Editing a minibinder against a Halomonas universal stress protein

The target is a universal stress protein from Halomonas, possibly one domain of it: MTAEVPLRVLALLDASPASVAALPAAVALAASREAELLALYVEEPELAQCAALPFTREVGARSGAIRGFTPADMALGQACRLARIQAALRQSLAGQALPHSLAVGQGAVVAEVQRLARAADLLVLGRAGLSARWGRPLGSTCRRLLLEAPCAVLIWNDAPVMAPGALRTLGEPAPSELLDWLTAGPLFDRVERLAPVSARELARRLAGERRGGLLLRRGQLTALLAEEPDWLGPLHLPLLVIP

The starting design is a minibinder of 66 residues: DDEPTPAAEALMNRLRREILEKAGLDPDDANLRFIFAFRRDDDGRRTITAFAFRDGDEIPARFRFR

Folding the sequences together gives this model.
């Protein structure tokens, strides 16, 4: 039986700077094994539905001026967001001979991931997005995907600079082929095994680290969250969770 | 004649100011957009859904009001 090296990298994009910042990491992982890259962009259906209602209005943030908001206005905004995603994808793939595609989904992000992702995928997404600035938690979506996705999930930090460091594991090692793949590219340069410690001690140890990342099995993540429900909040390193 | 009533205009602007304050947003941010929709819930109650986002963001922040 072969190790669980992903056959496809699925990059989840929401047009935010955080989701775009994760694209280089997704491309690097896909390119290191000539894996396929699938970019997934999920459109918000409720705003589109609201644009069709007769009394929907836009209000200027500074002025308070009120104007109509129509399905045509919504369609233009959607086209602009899609064009930005396509440009970011082209830029991230510059100089790469990598099979890739873009899928546009509708509805809830977690549901679309569950529909499209397969066990042999690696899902990559950014840690923060608009929700961190507006109180709507992209972290809630990230948390659900870490626990519920049918595949491995990588949460990448917002920093655009790839500065390799240790990929840290807890206790028993992850499969050697997976670790070899993860350290073959530019994201991580070695594996460091940490002794099992409490969730609080682990958070304290990692709080000062600026480079590398953490690899957990889903059961290990579940145990950490049972001990400290807010454990993910202070974690600023890339986090890879495998089933 | 689909103009909002003065009461609806005042309500939308009050809610805009509440969102700006609670989320700590700069009202002078030229890219910031607010969309207000007037709907009925499954219970038949009237609600206002506000979407707040910047141009280019895919997932708007949502707020619901009675």
């Amino acid at each position: 039986m072969t190790a669980e090296v992903p056959l496809r990298v699925l990059a989840l994009l929401d047009a935010s700077p955080a989701s775009v910042a994760a694209l280089p990491a997704a491309v690097a992982l896909a390119a290191s094994r000539e894996a396929e890259l699938l970019a997934l962009y999920v459109e918000e259906p409720e705003l589109a539905q609201c644009a069709a209602l007769p009394f929907t209005r836009e209000v200027g943030a500074r002025s308070g001026a009120i104007r109509g908001f129509t399905p045509a206005d919504m369609a233009l905004g959607q086209a602009c967001r899609l064009a930005r995603i396509q440009a970011a994808l082209r830029q991230s793939l510059a100089g790469q001979a990598l099979p890739h595609s873009l899928a546009v989904g509708q509805g809830a992000v977690v549901a679309e991931v569950q529909r499209l992702a397969r066990a042999a995928d690696l899902l990559v997404l950014g840690r923060a997005g608009l929700s961190a600035r507006w109180g709507r938690p992209l972290g809630s979506t990230c948390r659900r995907l870490l626990l519920e996705a049918p595949c491995a999930v990588l949460i990448w930090n917002d920093a655009p600079v790839m500065a390799p460091g240790a990929l840290r594991t807890l206790g028993e090692p992850a499969p050697s082929e997976l670790l070899d793949w993860l350290t073959a590219g530019p994201l991580f340069d070695r594996v460091e095994r940490l002794a099992p410690v409490s969730a609080r001690e682990l958070a304290r140890r990692l709080a000062g680290e600026r480079r590398g990342g953490l690899l957990l099995r889903r059961g290990q993540l579940t145990a950490l969250l049972a001990e400290e429900p807010d454990w993910l909040g202070p974690l600023h390193l890339p986090l890879l969770v495998i089933p | 004649d689909d103009e909002p009533t003065p009461a609806a205009e005042a309500l939308m602007n009050r809610l805009r100011r509440e969102i700006l304050e609670k989320a700590g947003l700069d009202p002078d941010d030229a890219n910031l957009r607010f969309i207000f929709a007037f709907r009925r819930d499954d219970d038949g109650r009237r609600t206002i859904t506000a979407f707040a986002f910047r141009d280019g963001d895919e997932i708007p922040a949502r707020f619901r009001f009675r």

The site centers on a target strand running from R57 to G60. Binder F34 and F36 pair with it through backbone hydrogen bonds, while the binder's helix covers target V59, G64 and I66. Nearby, the target offers a nonpolar patch at L47 and C50, an acidic pair at E44 and E46, and aromatic loop residues at F55 and W134. All structures and binding outcomes here are computed predictions, and none comes from an assay. Each variant is built on the running best, initially the starting design, and compared with it. Edited positions always belong to the binder.

The first variant changes A to T at position 37 and D to E at position 57. The alanine rests against target C50, and the aspartate against target L130. The pair is predicted to weaken binding, and the binder can no longer be placed reliably. Threonine's branched, polar side chain may fit poorly beside the cysteine, but there are no dependable contacts to check this against.

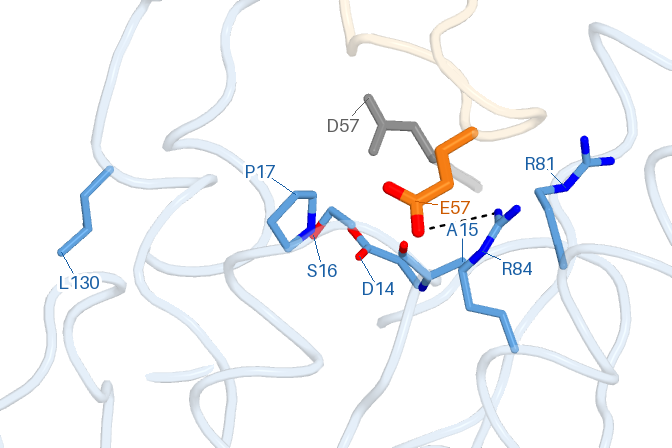
D to E at position 57, with the old side chain in gray, the new one in orange, and target residues including S16, R84 and L130 in blue. Dashes in these pictures mark polar contacts in a single prediction; a bond that most other predictions lack is treated as absent in the text.

The next variant changes L to N at position 25, a loop residue lying on target W134, and F to M at position 63, which has no consistent target contact. These edits are expected to hurt. Neither new residue holds a contact, and binder N13 and P27 lose hydrogen bonds, although binder D29 gains a salt bridge to target R133. Removing nonpolar cover from the tryptophan is a plausible cost.

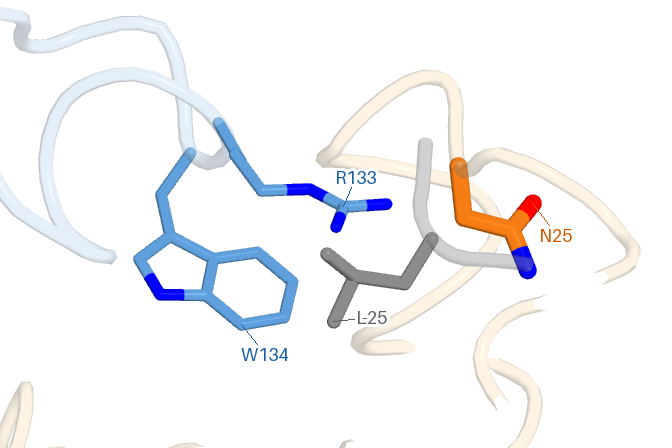
L to N at position 25, with target R133 and W134.

D to T at position 55 is then paired with D to E at position 57. The backbone of binder D55 hydrogen-bonds to target R84, and binder D57 touches target L130. Predicted binding is about the same, so the starting design stays. Position 55 loses its contact, while binder E57 makes a backbone hydrogen bond to target S16 and binder E58 lets go of target D14. The gains and losses may cancel.

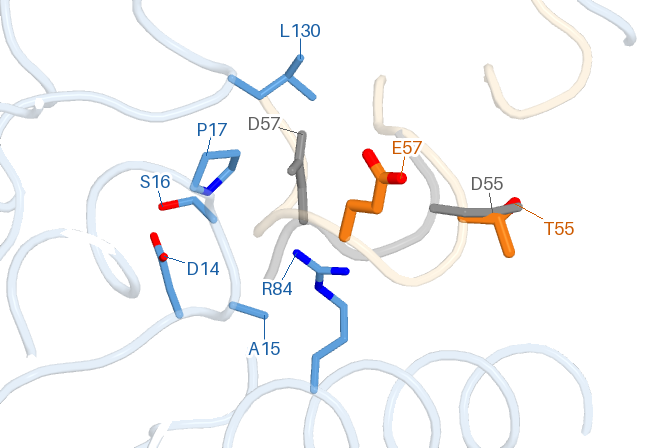
D to T at position 55 and D to E at position 57, with target D14, S16, R84 and L130.

Another variant changes D to E at position 55, the partner of target R84, and R to N at position 62, which forms salt bridges with target E44 and E46. It is predicted to destabilize the complex greatly, and no reliable arrangement emerges. Asparagine is short and neutral, so lost charge pairing with the two glutamates is a likely contributor.

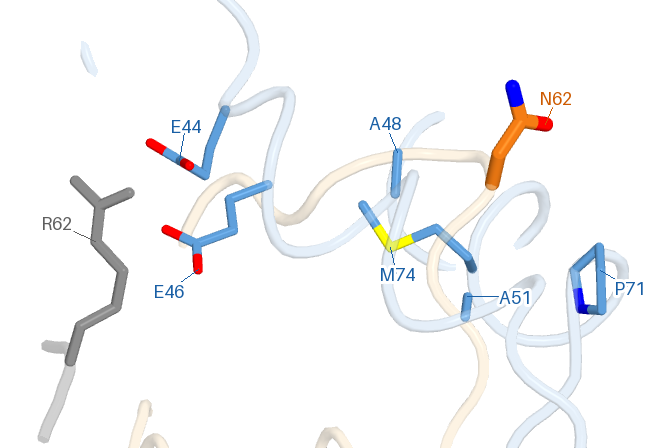
R to N at position 62, overlaid on the earlier design's pose, with target E44 and E46.

On the pairing strand, I to V at position 35 comes with A to L at position 37. The isoleucine contacts target L47, E58 and F69, and the alanine contacts target C50. This variant comes out far behind in the prediction, with its placement uncertain. Valine may leave a gap, while leucine may crowd a space that suits a methyl group.

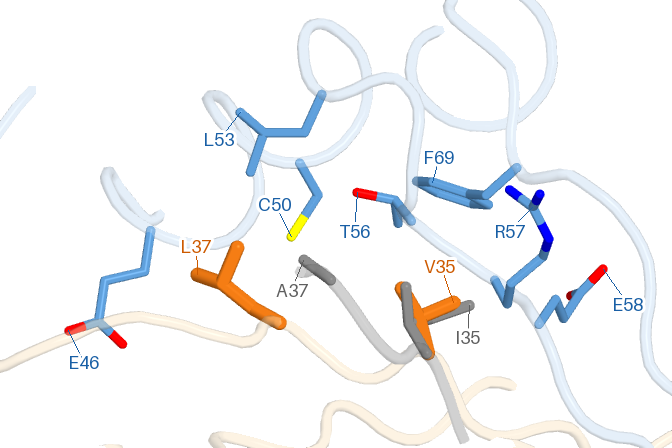
I to V at position 35 and A to L at position 37, with target C50, E58 and F69.

The following variant changes A to V at position 23, R to E at position 33 and A to G at position 37. The alanines touch target W134 and C50 respectively, and the arginine forms a salt bridge with target E58. The set is predicted to impair binding severely and gives no trustworthy bound structure. The new glutamate could repel target E58, and glycine could loosen the strand, but their effects cannot be separated.

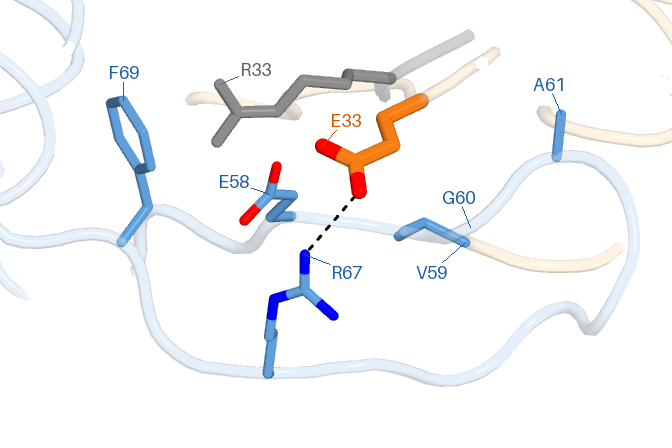
R to E at position 33, with target E58, R67 and F69.

Next come L to P at position 32, which lies against target A61 and W134, and R to N at position 64, which pairs with target E46. They are expected to hurt greatly, and the model finds no dependable fit. Proline lacks a backbone NH and often disrupts strands, while asparagine cannot keep a salt bridge. Either could contribute.

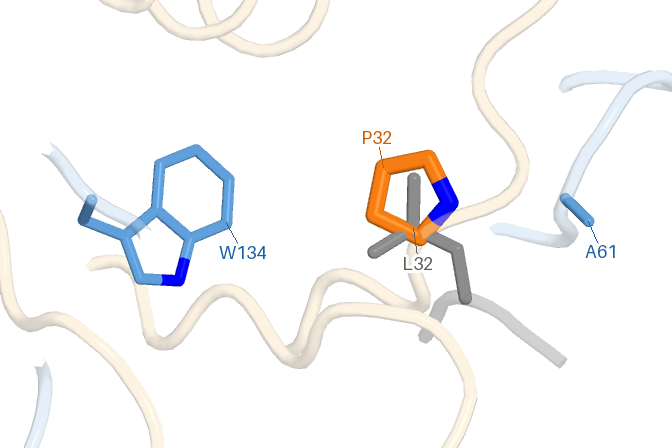
L to P at position 32, with target A61 and W134.

A to I at position 37, beside target C50, is combined with R to H at position 39, beside target L53. The edits are predicted to weaken binding sharply, again leaving the placement unresolved. Threonine, leucine, glycine and isoleucine at position 37 have now all appeared in losing variants. This suggests a snug site suited to alanine, although each replacement came with other edits.

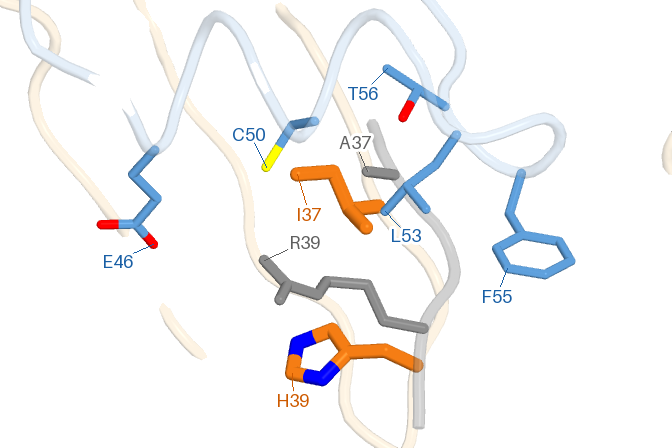
A to I at position 37 and R to H at position 39, with target E46, C50 and L53.

The next edits are F to V at position 34 and R to V at position 62. The phenylalanine pairs its backbone with target V59 and leans on target A61, while the arginine bridges target E44 and E46. The variant falls far behind in the prediction and has no well-defined binding position. Valine generally suits strands, but it probably replaces neither the ring's surface nor the arginine's charge.

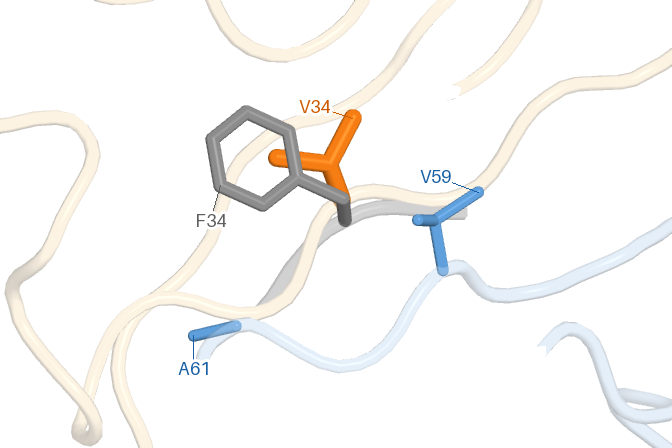
F to V at position 34, with target V59 and A61.

Another variant changes N to Q at position 13, T to D at position 49 and A to G at position 61. The asparagine hydrogen-bonds to the backbone of target G64, the threonine grazes target E46, and the alanine sits on target W134. Predicted binding is essentially unchanged, and the edits are not kept. Glutamine preserves the hydrogen bond, aspartate puts a like charge near target E46, and glycine hardly reaches the tryptophan. A new backbone bond between binder L32 and target A61 may offset some of these costs.

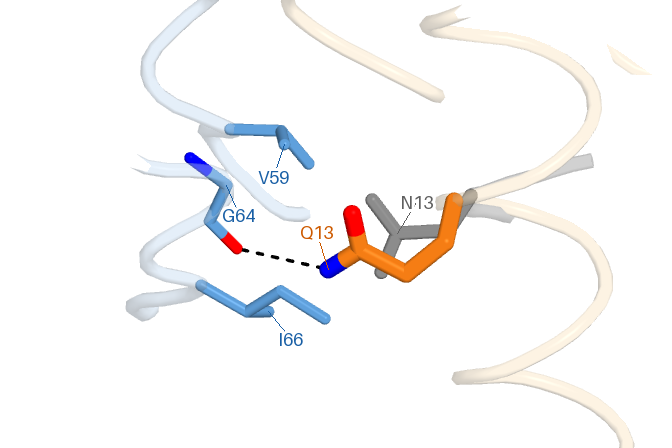
N to Q at position 13, with target V59, G64 and I66.

R to M at position 54 is tried with R to K at position 64. The first arginine lies near the like charge of target R133, and the second pairs with target E46. The prediction is about level, so the running best stays. Methionine settles against target L130, whereas lysine only brushes the glutamate. Relief of a repulsion may balance the loss of a salt bridge.

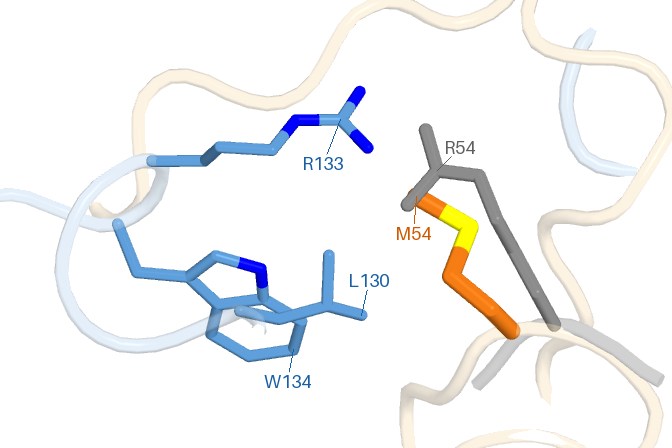
R to M at position 54, with target L130, R133 and W134.

The next variant changes D to P at position 2, whose backbone hydrogen-bonds to target R57, and F to W at position 51, which lies against target E46, L47 and C50. It is predicted to improve binding and becomes the running best. Proline keeps the backbone bond and adds contact with target F55, while binder D1 gains a salt bridge to target R57. Tryptophan keeps the old contacts and hydrogen-bonds to target E44. Its ring, largely nonpolar but carrying an NH, seems suited to a greasy patch with an acidic rim, though either edit could supply the gain.

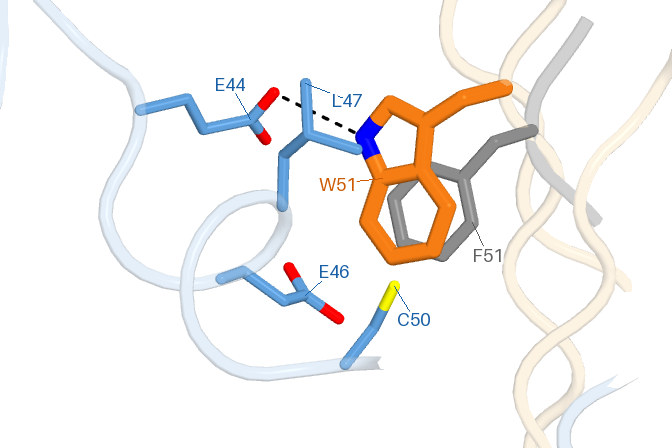
F to W at position 51, with target E44, E46, L47 and C50.

On this new running best, G to Q at position 56 is paired with F to Y at position 63. The glycine's backbone hydrogen-bonds to target R84, and the phenylalanine has no lasting target contact. The pair is predicted to destabilize the complex greatly. Glutamine meets target C80 and bonds through its backbone to target R81, while tyrosine only skims target W134. These contacts do not explain so large a loss.

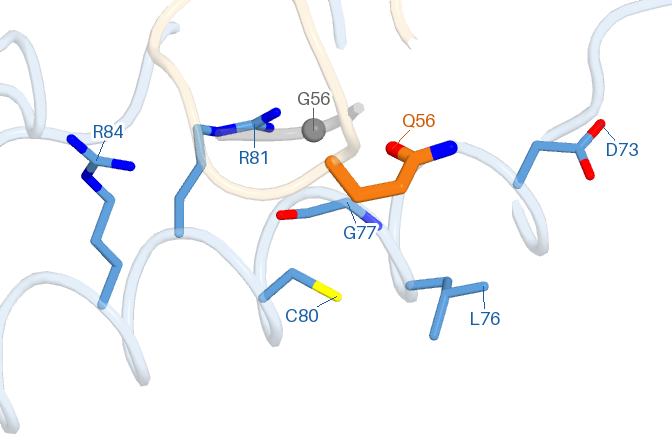
G to Q at position 56, with target C80, R81 and R84.

The following variant changes P to L at position 4, R to F at position 33 and P to L at position 60. Binder P4 lightly touches target R57 and I66, binder R33 forms a salt bridge with target E58, and binder P60 rests on target L47. It comes out ahead in the prediction, and all three edits are carried forward. Binder L4 lies against target F55 and R57, binder F33 stays against target E58 without a charge, and binder L60 just reaches target P17. Added nonpolar contact and a backbone freed from two prolines may outweigh the lost charge pairing.

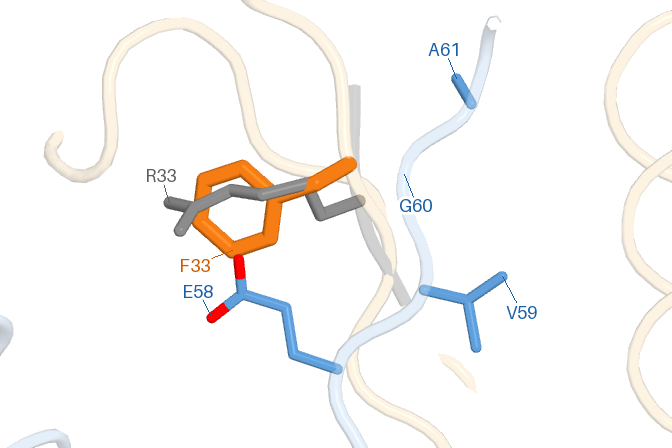
R to F at position 33, with target E58, V59, G60 and A61.

Next are T to S at position 5, I to R at position 59 and F to Y at position 63. The threonine has no regular partner, the isoleucine nestles among target A15, R81 and L130, and the phenylalanine now lies on target W134. The set is predicted to impair binding. Serine stays free and tyrosine keeps the ring contact, while arginine turns to salt bridges with target D14 and E44. Those bridges may not repay the loss of the isoleucine's packing.

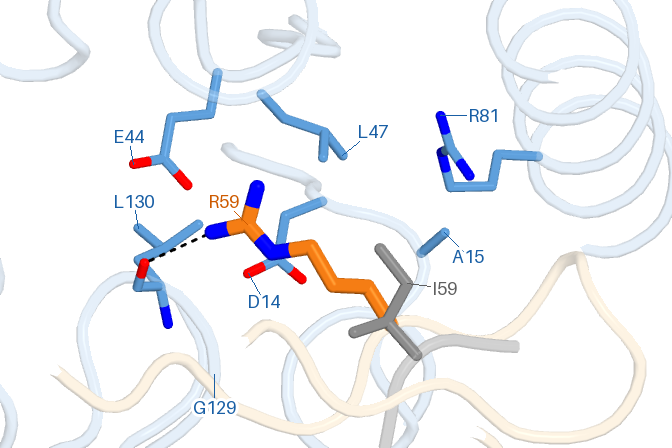
I to R at position 59, with target D14, A15, E44, R81 and L130.

K to F at position 22 comes with A to V at position 30. The old residues make only glancing contact with target W134 and R62 respectively. Little change in binding is expected, and neither edit is kept. Phenylalanine scarcely reaches target R136, and valine rests against target R62. Both positions are probably too peripheral to matter much.

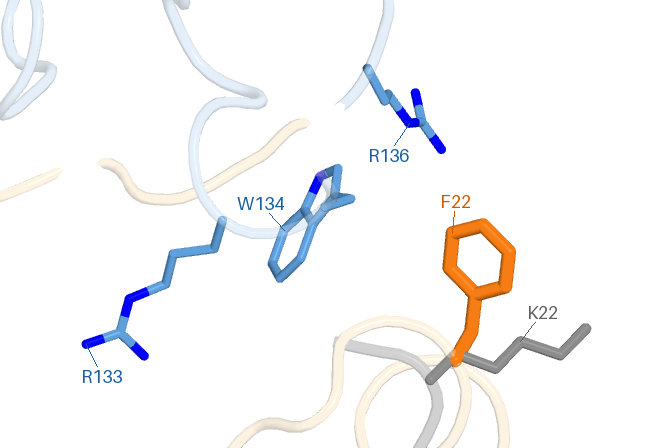
K to F at position 22, with target R133, W134 and R136.

Another variant changes E to F at position 3, L to I at position 20 and A to E at position 61. The glutamate grazes target F55 and R57, the leucine sits on target A61, and the alanine just touches target L130. The edits are expected to hurt. Isoleucine keeps its contact, and the new glutamate only brushes target S131. Phenylalanine covers target P54 and F55, but binder P2 loses those same contacts and its bond to target R57, so the ring may simply displace a useful neighbor.

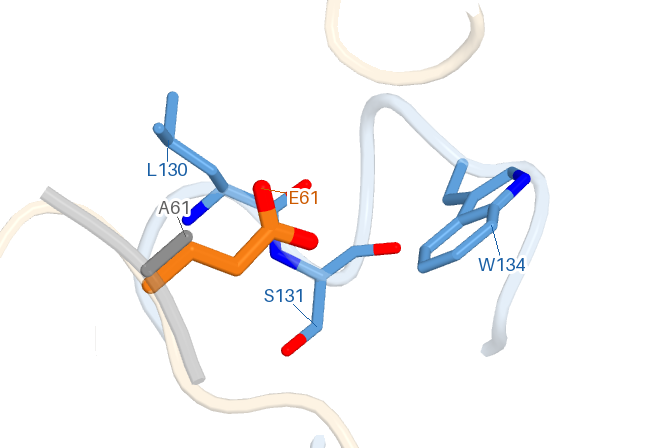
A to E at position 61, with target L130, S131 and W134.

G to Q at position 56 and F to Y at position 63 are then tried on the present running best. Here the glycine lightly touches target G77 and R81, and the phenylalanine lies on target W134. The pair is predicted to strengthen binding and is kept. Glutamine again meets target C80 and R81, but tyrosine now both rests on target W134 and hydrogen-bonds to it. Binder I59 also gains a backbone bond to target A15. The same pair came out far behind before the edits at positions 4, 33 and 60, which may have repositioned this part of the binder. An edit's value can depend on the sequence around it.

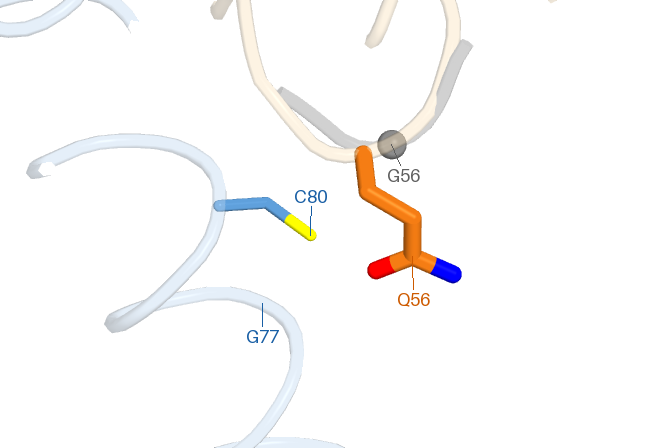
G to Q at position 56, with target G77 and C80.

The overall best design carries P2, L4, F33, W51, Q56, L60 and Y63, and comes out far ahead of the start in the prediction, with a confidently modelled interface. Its sequence is: DPELTPAAEALMNRLRREILEKAGLDPDDANLFFIFAFRRDDDGRRTITAWAFRDQDEILARYRFR

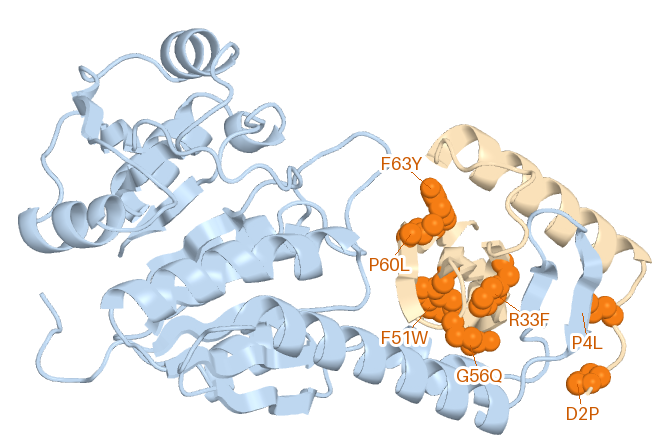
The whole final complex, with the target in pale blue, the binder in pale orange and side chains that differ from the start as orange spheres.

Against this target, the predictions favor a binder strand whose positions 32, 34 and 36 make backbone bonds to target A61, V59 and R57. Its preferred side chains are bulky and nonpolar from 32 to 36, followed by a small alanine at 37. They also favor arginine at binder position 62 and tryptophan at 51, facing the target's acidic pair and adjoining nonpolar patch. Around this core, nonpolar binder residues at 2 and 4 cover target F55, and isoleucine at 59 fits among target A15, R81 and L130. Glutamine at 56 and tyrosine at 63 are favored together only once positions 4, 33 and 60 have been edited.

The predictions disfavor variants that put proline in the binder's pairing strand, shrink its nonpolar side chains, resize position 37, remove the charge at 62, or replace nonpolar residues at 25 or 59 with polar ones. Because the edits came in groups, each of these preferences is an inference. The favored pattern keeps the strand pairing and the positive charge facing target E44 and E46, and adds contacts around them without displacing useful neighbors.